# Reviewing a nanobody interface with MinC

The starting design was a 113-residue nanobody modelled against MinC, a bacterial septum site-determining protein.

Target sequence: AASGGLMLKAPLRSGKAIVHPDGDVIVLGSVASGSEIIAAGSIHVYGTLRGRASAGALGNRGARIFCRKNEAELLAVDGWYVTAEEMEGVSRGKPVQAFLDGDALRVSTLS

Starting nanobody: QVQLQESGGGLVQAGGSLRLSCAASGNTDSLYIMGWYRQAPGKEREFVAAIYSGDNTLYADSVKGRFTISRDNAKNTVYLQMNSLKPEDTAVYYCASYGKPYWGQGTQVTVSS

Predicted starting complex, target first:
């Protein structure tokens, strides 16, 4: 359910982390390189996502990650992830969503 | 390929402690997120704990405050310290890597009352 969502009304700065086991995480700002978001629900970054984001951390395969500009080090949903190297060229620098499509993490452009 | 080997399980009285180890071998340079899961007879496998690339941790509510996940990257080993054990913790415990998931063979933990 959506109850228990956490909203950060500031950028998540380098070396900081959000660990939210009770729902979604919403960041009204950018997420710095070297930072990490871990959420049981979906993750919404209204800014540039440069750090690491792990949605659906407690087995929620339906969770998604959204950002306005994808520069992520790592995106994960449930037990699946992709790294910056695996995302190179196609989805980087763009607004994206990341989600599980069967047994694969898919990153697609939001436009 | 990555191989995961769990150890440290056994029979323990309620209230006792055990420390599980998960040794990783093979191509371990991309093991960013590691976790522990457990499965009791007749039940679905359930999440226990995970340790993420920045060493941030996440626990199932049923074990929070009693279990601690940690790792030693120099040894490619992940640990689960289990304290204040209860009979309901009885299960086969599996180590898992995230991403291209690898699973160990499991180690039995039996907690007697």
């Amino acid at each position: 359910a959506a109850s228990g969502g956490l909203m950060l009304k500031a950028p998540l700065r380098s070396g900081k982390a959000i660990v939210h086991p009770d729902g979604d995480v919403i960041v009204l700002g950018s997420v710095a390189s070297g930072s990490e978001i871990i959420a049981a629900g979906s993750i919404h970054v209204y800014g540039t996502l440069r750090g690491r984001a792990s949605a659906g951390a407690l087995g929620n395969r339906g969770a998604r990650i959204f950002c306005r500009k994808n520069e992520a080090e790592l995106l994960a949903v449930d037990g699946w992830y992709v790294t910056a190297e695996e995302m190179e060229g196609v989805s980087r620098g763009k607004p994206v969503q990341a989600f599980l499509d069967g047994d694969a993490l898919r990153v697609s452009t939001l436009s | 390929q990555v191989q995961l080997q769990e150890s440290g399980g056994g029979l323990v009285q309620a209230g006792g402690s055990l420390r599980l180890s998960c040794a990783a071998s093979g191509n371990t340079d991309s093991l960013y997120i590691m976790g522990w899961y457990r499965q009791a007879p007749g039940k679905e496998r359930e999440f226990v704990a995970a340790i993420y690339s920045g060493d941030n941790t996440l626990y199932a509510d049923s074990v929070k405050g009693r279990f601690t996940i940690s790792r030693d990257n120099a040894k490619n080993t992940v640990y689960l310290q289990m304290n204040s054990l209860k009979p309901e913790d009885t299960a086969v415990y599996y180590c898992a890597s995230y991403g291209k998931p690898y699973w160990g063979q499991g180690t039995q933990v039996t907690v007697s009352s």

Numbering runs sequentially along each chain and follows no antibody scheme. All structures and changes in binding described here were computed, and none was measured.

The nanobody sat across the target's strands and adjoining loops. In CDR1, Ser30 made a backbone hydrogen bond to target Tyr81, and Tyr32 lay against target Leu74 and Tyr81. CDR2 covered a largely nonpolar patch around target Val19, Ile38 and Leu58 and hydrogen-bonded to target Glu36 and Arg52. Framework Phe47 also met target Leu58, while CDR3 rested on target Asp78, Gly79 and Tyr81.

## Tyr32 to His and Asn56 to Phe

Binder Tyr32 had contacted target Leu74 and Tyr81, while Asn56 touched target Val19 and hydrogen-bonded to Glu36. Predicted affinity fell sharply from the starting design. No reliable pose emerged, so lost aromatic packing and the missing hydrogen bond are only possible causes.

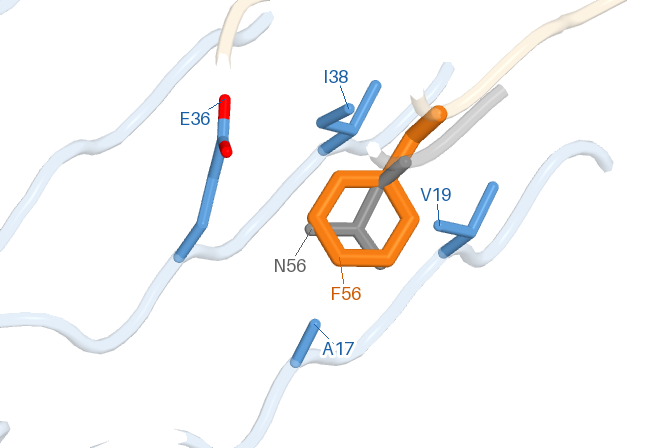
Asn56 to Phe near target Val19, Glu36 and Ile38, with the old side chain gray, the new one orange and target residues blue. These views use one predicted model apiece and draw its polar contacts as dashes; the text counts only contacts that most of the models share.

## Ile33 to Gly, Thr57 to Leu and Gly99 to Lys

Binder Ile33 had grazed target Ser54, Leu74, Ala76 and Tyr81, Thr57 had brushed target Val19, and Gly99 shared a backbone hydrogen bond with target Gly79. The calculation strongly disfavored this design and could not place it with confidence. Adding one glycine and removing another may have altered the loops' shapes.

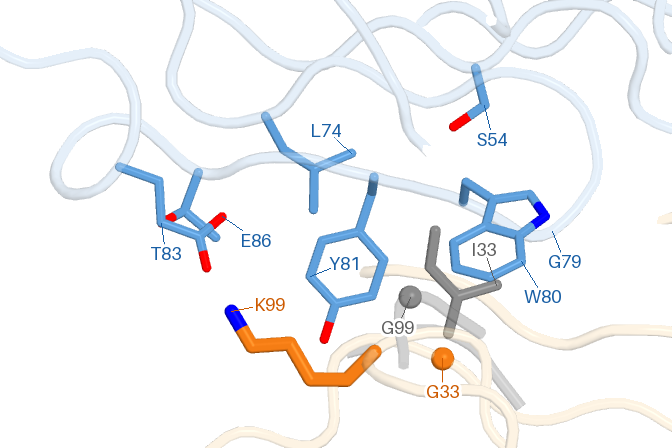
Gly99 to Lys and Ile33 to Gly, overlaid on the earlier pose near target Leu74, Gly79 and Tyr81.

## Asn56 to Val, Tyr98 to Gly and Gly99 to Asn

Binder Asn56 had engaged target Val19 and Glu36, Tyr98 lay on target Asp78, Gly79 and Tyr81, and Gly99 bonded to the target's Gly79 backbone. Predicted affinity rose greatly, and this design became the running best.

The pose shifted. Gly98 and Asn99 both hydrogen-bonded, backbone to backbone, with target Tyr81, and framework Tyr37 bonded to target Asp78. Val56 packed against target Val19 and Ile38, a natural match for a nonpolar side chain. Removing the tyrosine ring plausibly let CDR3 approach the target strand, although no mutation was tested alone.

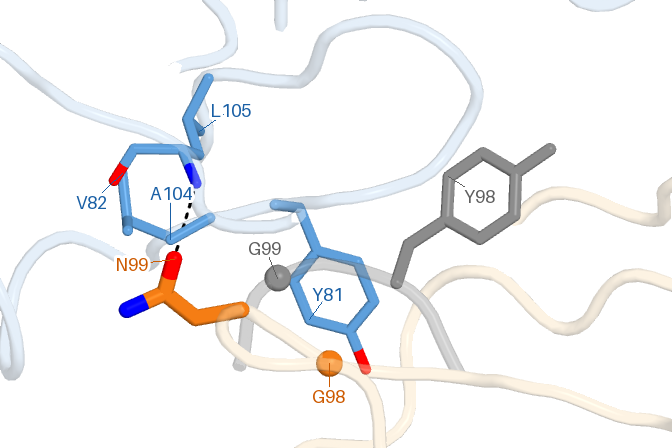
Tyr98 to Gly and Gly99 to Asn beside target Tyr81 and Val82, with the old binder overlaid on the new pose.

## Gly98 to Ser and Pro101 to Leu

Binder Gly98 had paired with the backbone of target Tyr81, and Pro101 rested on target Trp80 and Asp103. These mutations were expected to reduce affinity. Ser98 bonded to target Gly79 instead, Leu101 retained only Trp80, and binder Tyr37 lost its bond to target Asp78, suggesting a less favorable seating of CDR3.

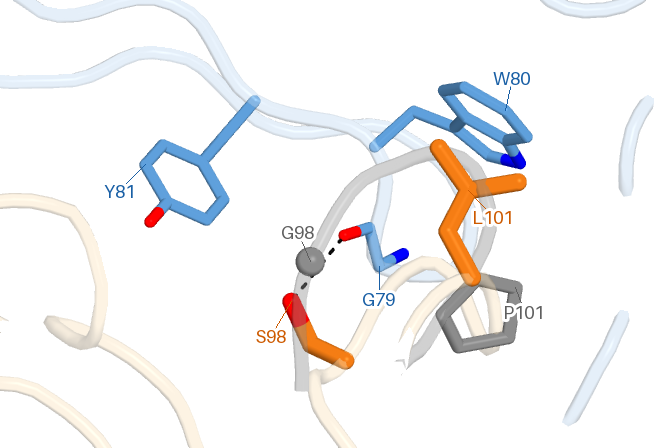
Gly98 to Ser and Pro101 to Leu near target Gly79, Trp80 and Tyr81, with the old binder overlaid on the new pose.

## Ile33 to Lys and Leu58 to Asp

Binder Ile33 had packed against target Gly79 and Tyr81, and binder Leu58 against the target's own Leu58. The pair was predicted to be very harmful and gave no dependable pose. Both mutations put charges into packed positions, where shedding water may have been costly.

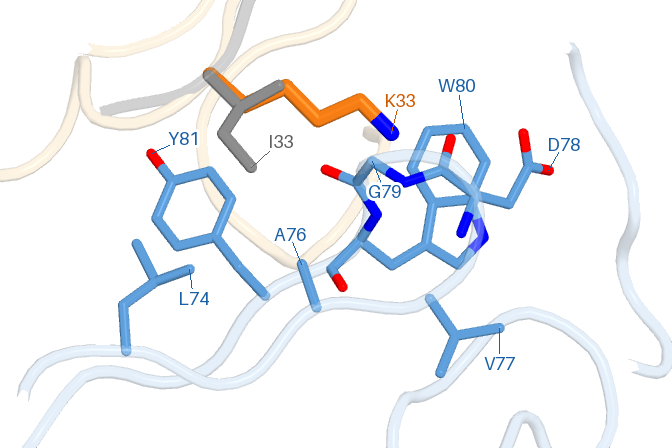
Ile33 to Lys, overlaid on the earlier pose near target Asp78, Gly79 and Tyr81.

## Val56 to Asn and Gly98 to Phe

Binder Val56 had covered target Val19 and Ile38, while Gly98 bonded to target Tyr81. Predicted affinity decreased steeply. The pose was uncertain, but a polar group on the nonpolar patch and a ring beside the strand could each have contributed.

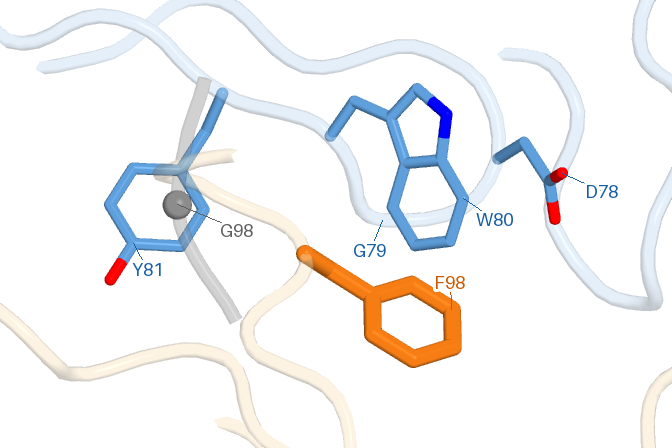
Gly98 to Phe, overlaid on the earlier pose near target Asp78 through Tyr81.

## Leu31 to Tyr and Gly98 to Trp

Binder Leu31 had only skimmed target Tyr81, the backbone partner of Gly98. This design was heavily disfavored by the calculation, which found no convincing placement. Tryptophan may have been too bulky for the close approach that glycine allowed.

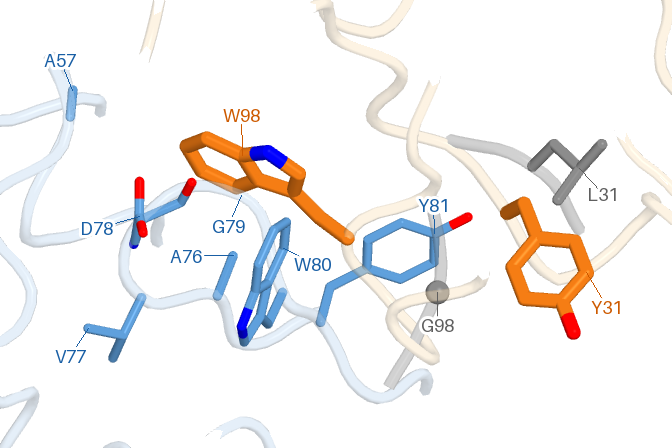
Gly98 to Trp and Leu31 to Tyr, overlaid on the earlier pose near target Asp78, Gly79 and Tyr81.

## Tyr52 to Ser and Pro101 to Asn

Binder Tyr52 had lain against target Ile38 and Ser54, and Pro101 against target Trp80 and Asp103. Predicted affinity fell far below that of the running best, and the pose was unresolved. Small polar side chains probably could not replace the packing of these rings.

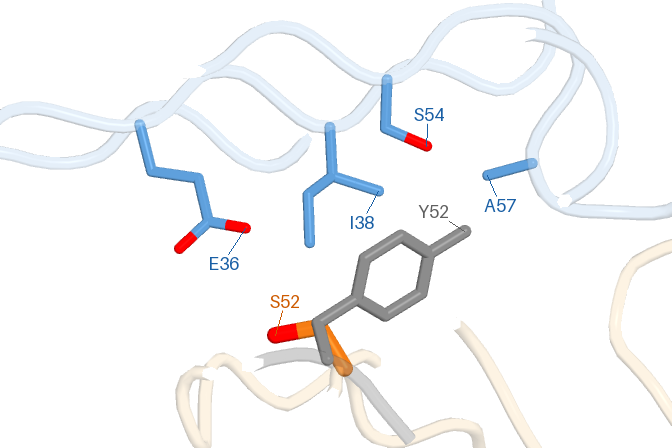
Tyr52 to Ser near target Glu36, Ile38, Ser54 and Ala57.

## Tyr52 to Phe and Ser97 to Lys

Binder Tyr52 had contacted target Ile38 and Ser54, while Ser97 hydrogen-bonded to target Tyr81. The mutations were expected to reduce affinity greatly. Phe52 kept the ring's contacts, but Lys97 scarcely reached Tyr81. Binder Tyr37 also lost its bond to target Asp78, and Val56 its contact with target Val19. The long, charged lysine may have been disruptive, though the missing tyrosine hydroxyl could also have mattered.

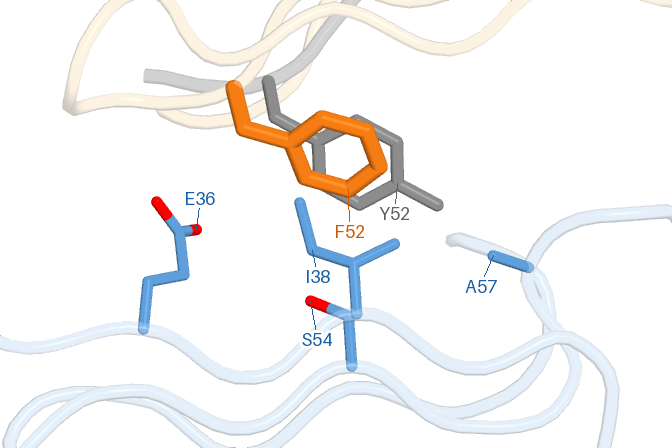
Tyr52 to Phe near target Ile38 and Ser54.

## Ser30 to Arg, Leu58 to Arg and Tyr59 to Asn

Binder Ser30 had made a backbone bond to target Tyr81, while Leu58 and, marginally, Tyr59 touched target Leu58. Predicted affinity decreased markedly.

Arg30 formed a salt bridge with target Glu85 and Arg58 another with target Asp78, while Asn59 made no lasting contact. However, binder Tyr37 lost Asp78, and Phe47 came off target Leu58 and Gly59. The new charge pairs apparently did not compensate for the lost framework contacts.

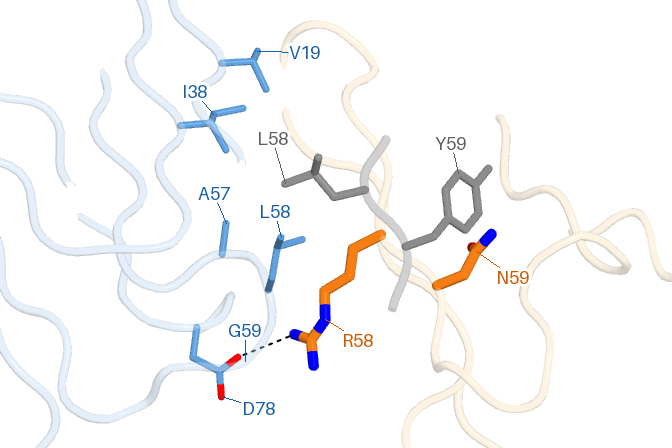
Leu58 to Arg and Tyr59 to Asn near target Leu58, Gly59 and Asp78.

## Leu58 to Pro and Gly98 to Leu

Binder Leu58 had met target Leu58, and Gly98 the backbone of target Tyr81. The combination was predicted to be severely harmful, with no trustworthy pose. Proline may have distorted the binder's backbone, or leucine may have crowded the target strand.

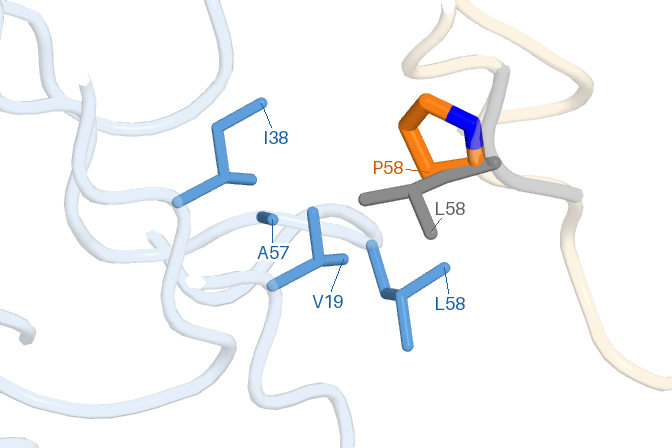
Leu58 to Pro, overlaid on the earlier pose near target Ala57 and Leu58.

## Gly98 to Ile and Pro101 to Met

Binder Gly98 had bonded to target Tyr81, and Pro101 had touched target Trp80 and Asp103. Predicted affinity fell. In a shifted pose, Ile98 lay on target Gly79 without the backbone bond, Met101 kept Trp80, and binder Tyr32 and Ile33 lost interactions with Tyr81. Added bulk at position 98 may again have displaced the loop.

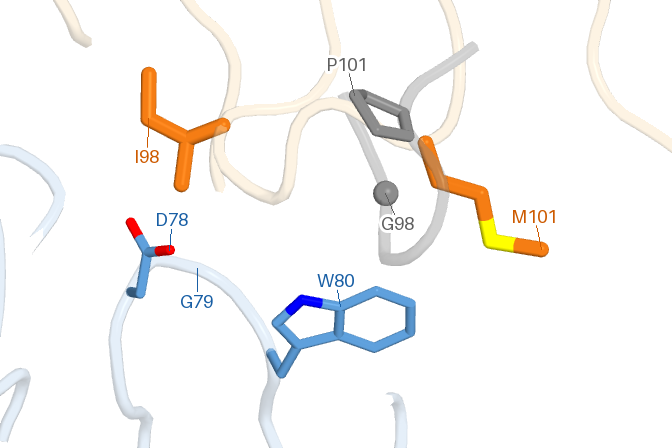
Gly98 to Ile and Pro101 to Met near target Asp78, Gly79 and Trp80, with the old binder overlaid on the new pose.

## Ile33 to Arg and Gly54 to Ile

Binder Ile33 had rested on target Gly79 and Tyr81, whereas Gly54 had no consistent partner. The calculation favored this design, which became the running best.

Arg33 formed a salt bridge with target Asp78 and hydrogen-bonded to the backbones of target Ala57 and Asp78. Ile54 packed against target Glu36, to which binder Tyr32 gained a hydrogen bond. Arginine's broad, hydrogen-bonding tip may suit this site better than the lysine tried earlier, although each came with a different second mutation.

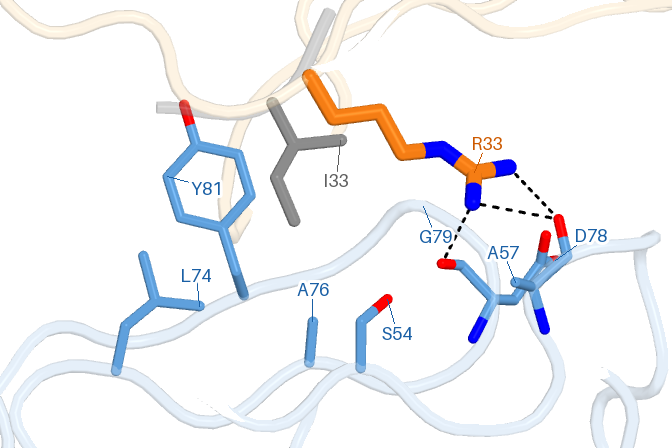
Ile33 to Arg near target Ala57, Asp78 and Gly79.

## Ile54 to Ala, Leu58 to Ile and Gly98 to Leu

Binder Ile54 had contacted target Glu36, and Leu58 target Ala57 and Leu58. Gly98 by now only brushed target Gly79, Trp80 and Tyr81. Predicted affinity fell a long way, and no clear pose remained. The result fitted the pattern of other mutations away from Gly98, but altered CDR2 packing could also explain it.

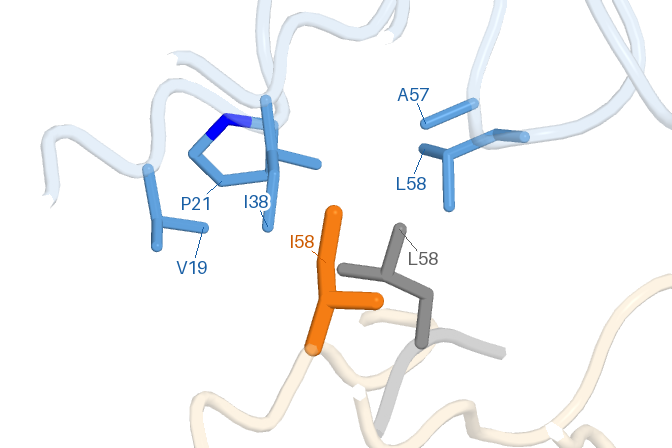
Leu58 to Ile near target Ile38, Ala57 and Leu58.

## Arg33 to Ile and Val56 to Asn

Binder Arg33 had engaged target Ala57, Asp78 and Gly79, and Val56 had covered target Val19 and Ile38. Restoring the starting residues was strongly disfavored by the calculation. Ile33 packed against target Tyr81, and Asn56 and Ser53 bonded to target Glu36, which binder Tyr32 released. These bonds seemed a poor exchange for the salt bridge and nonpolar packing.

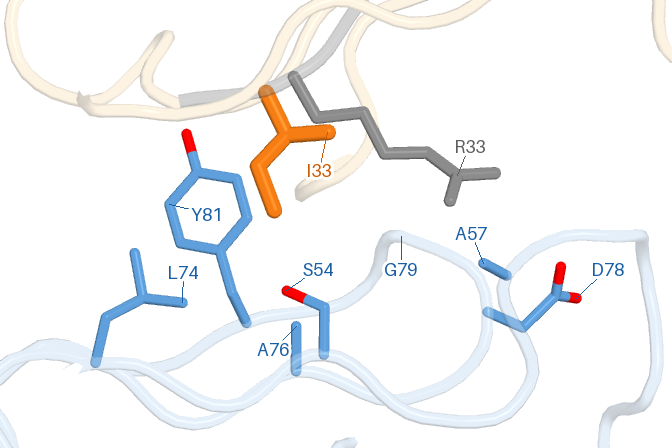
Arg33 to Ile near target Ala57, Asp78 and Tyr81.

## Ser53 to Val and Ser97 to Val

Binder Ser53 had lightly touched target Arg52, and Ser97 had hydrogen-bonded to target Tyr81. Predicted affinity increased, and both mutations were carried into the running best.

Val53 still only grazed Arg52, and Val97 had no stable target contact, although binder Lys100 gained a backbone hydrogen bond to target Trp80. The contacts do not readily explain the gain. Valine's preference for extended backbones may have steadied the loops.

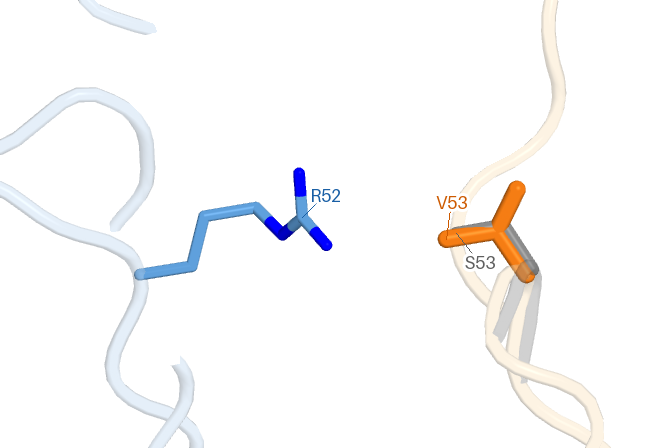
Ser53 to Val beside target Arg52.

## Leu31 to Val and Tyr32 to Trp

Binder Leu31 had skimmed target Tyr81, while Tyr32 hydrogen-bonded to target Glu36 and nestled among Arg52, Ser54, Leu74 and Tyr81. The mutations were predicted to be harmful. Val31 made no steady contact, and Trp32 touched target Leu74, Ala76 and Tyr81 but lost the polar partners. Binder Tyr37 also lost target Asp78. Tryptophan probably could not span the polar and nonpolar surfaces as tyrosine had.

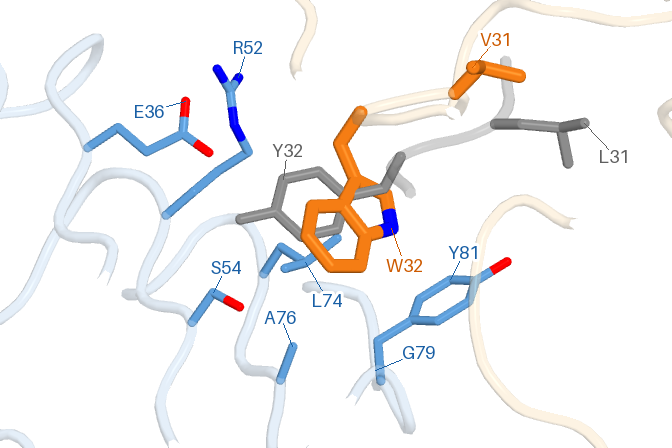
Tyr32 to Trp and Leu31 to Val near target Glu36, Leu74, Ala76 and Tyr81.

## The final design

The best design overall combined Ile33 to Arg, Ser53 to Val, Gly54 to Ile, Asn56 to Val, Ser97 to Val, Tyr98 to Gly and Gly99 to Asn. Its predicted affinity was far above that of the start, and its interface was modelled with confidence.

Final nanobody: QVQLQESGGGLVQAGGSLRLSCAASGNTDSLYRMGWYRQAPGKEREFVAAIYVIDVTLYADSVKGRFTISRDNAKNTVYLQMNSLKPEDTAVYYCAVGNKPYWGQGTQVTVSS

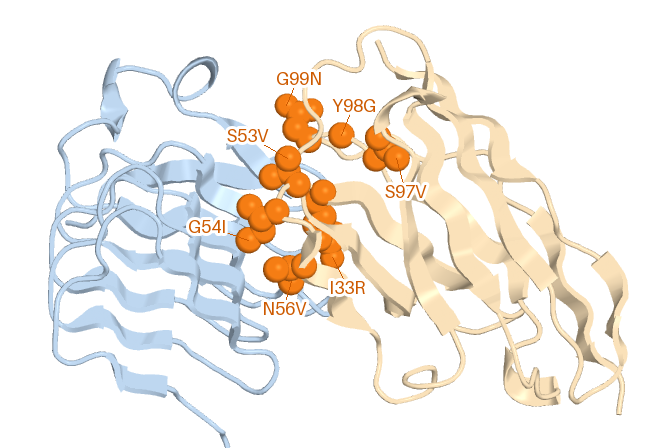
The final complex, with the target pale blue, the binder pale orange and the mutated side chains as orange spheres.

## What MinC wants from a binder

Because mutations always came in groups, preferences at single positions remain inferences. The predictions favored a CDR3 lying close along target Trp80 and Tyr81. That arrangement used glycine at binder position 98, Asn99 bonding to the Tyr81 backbone and to target Glu86, and Lys100 and Pro101 engaging Trp80.

They also favored partners for the target's acidic residues, with binder Arg33 and Tyr37 at Asp78 and binder Tyr32 and Ile54 at Glu36. The patch formed by target Val19, Ile38, Ala57 and Leu58 suited aromatic and aliphatic side chains, supplied by binder Phe47, Tyr52, Val56 and Leu58.

The predictions disfavored designs that enlarged binder Gly98, put a charge or proline at position 58, returned asparagine to 56, or replaced Tyr32, Tyr52 or Pro101. Loss of the bond between binder Tyr37 and target Asp78 repeatedly accompanied lower predicted affinity, even when new salt bridges formed.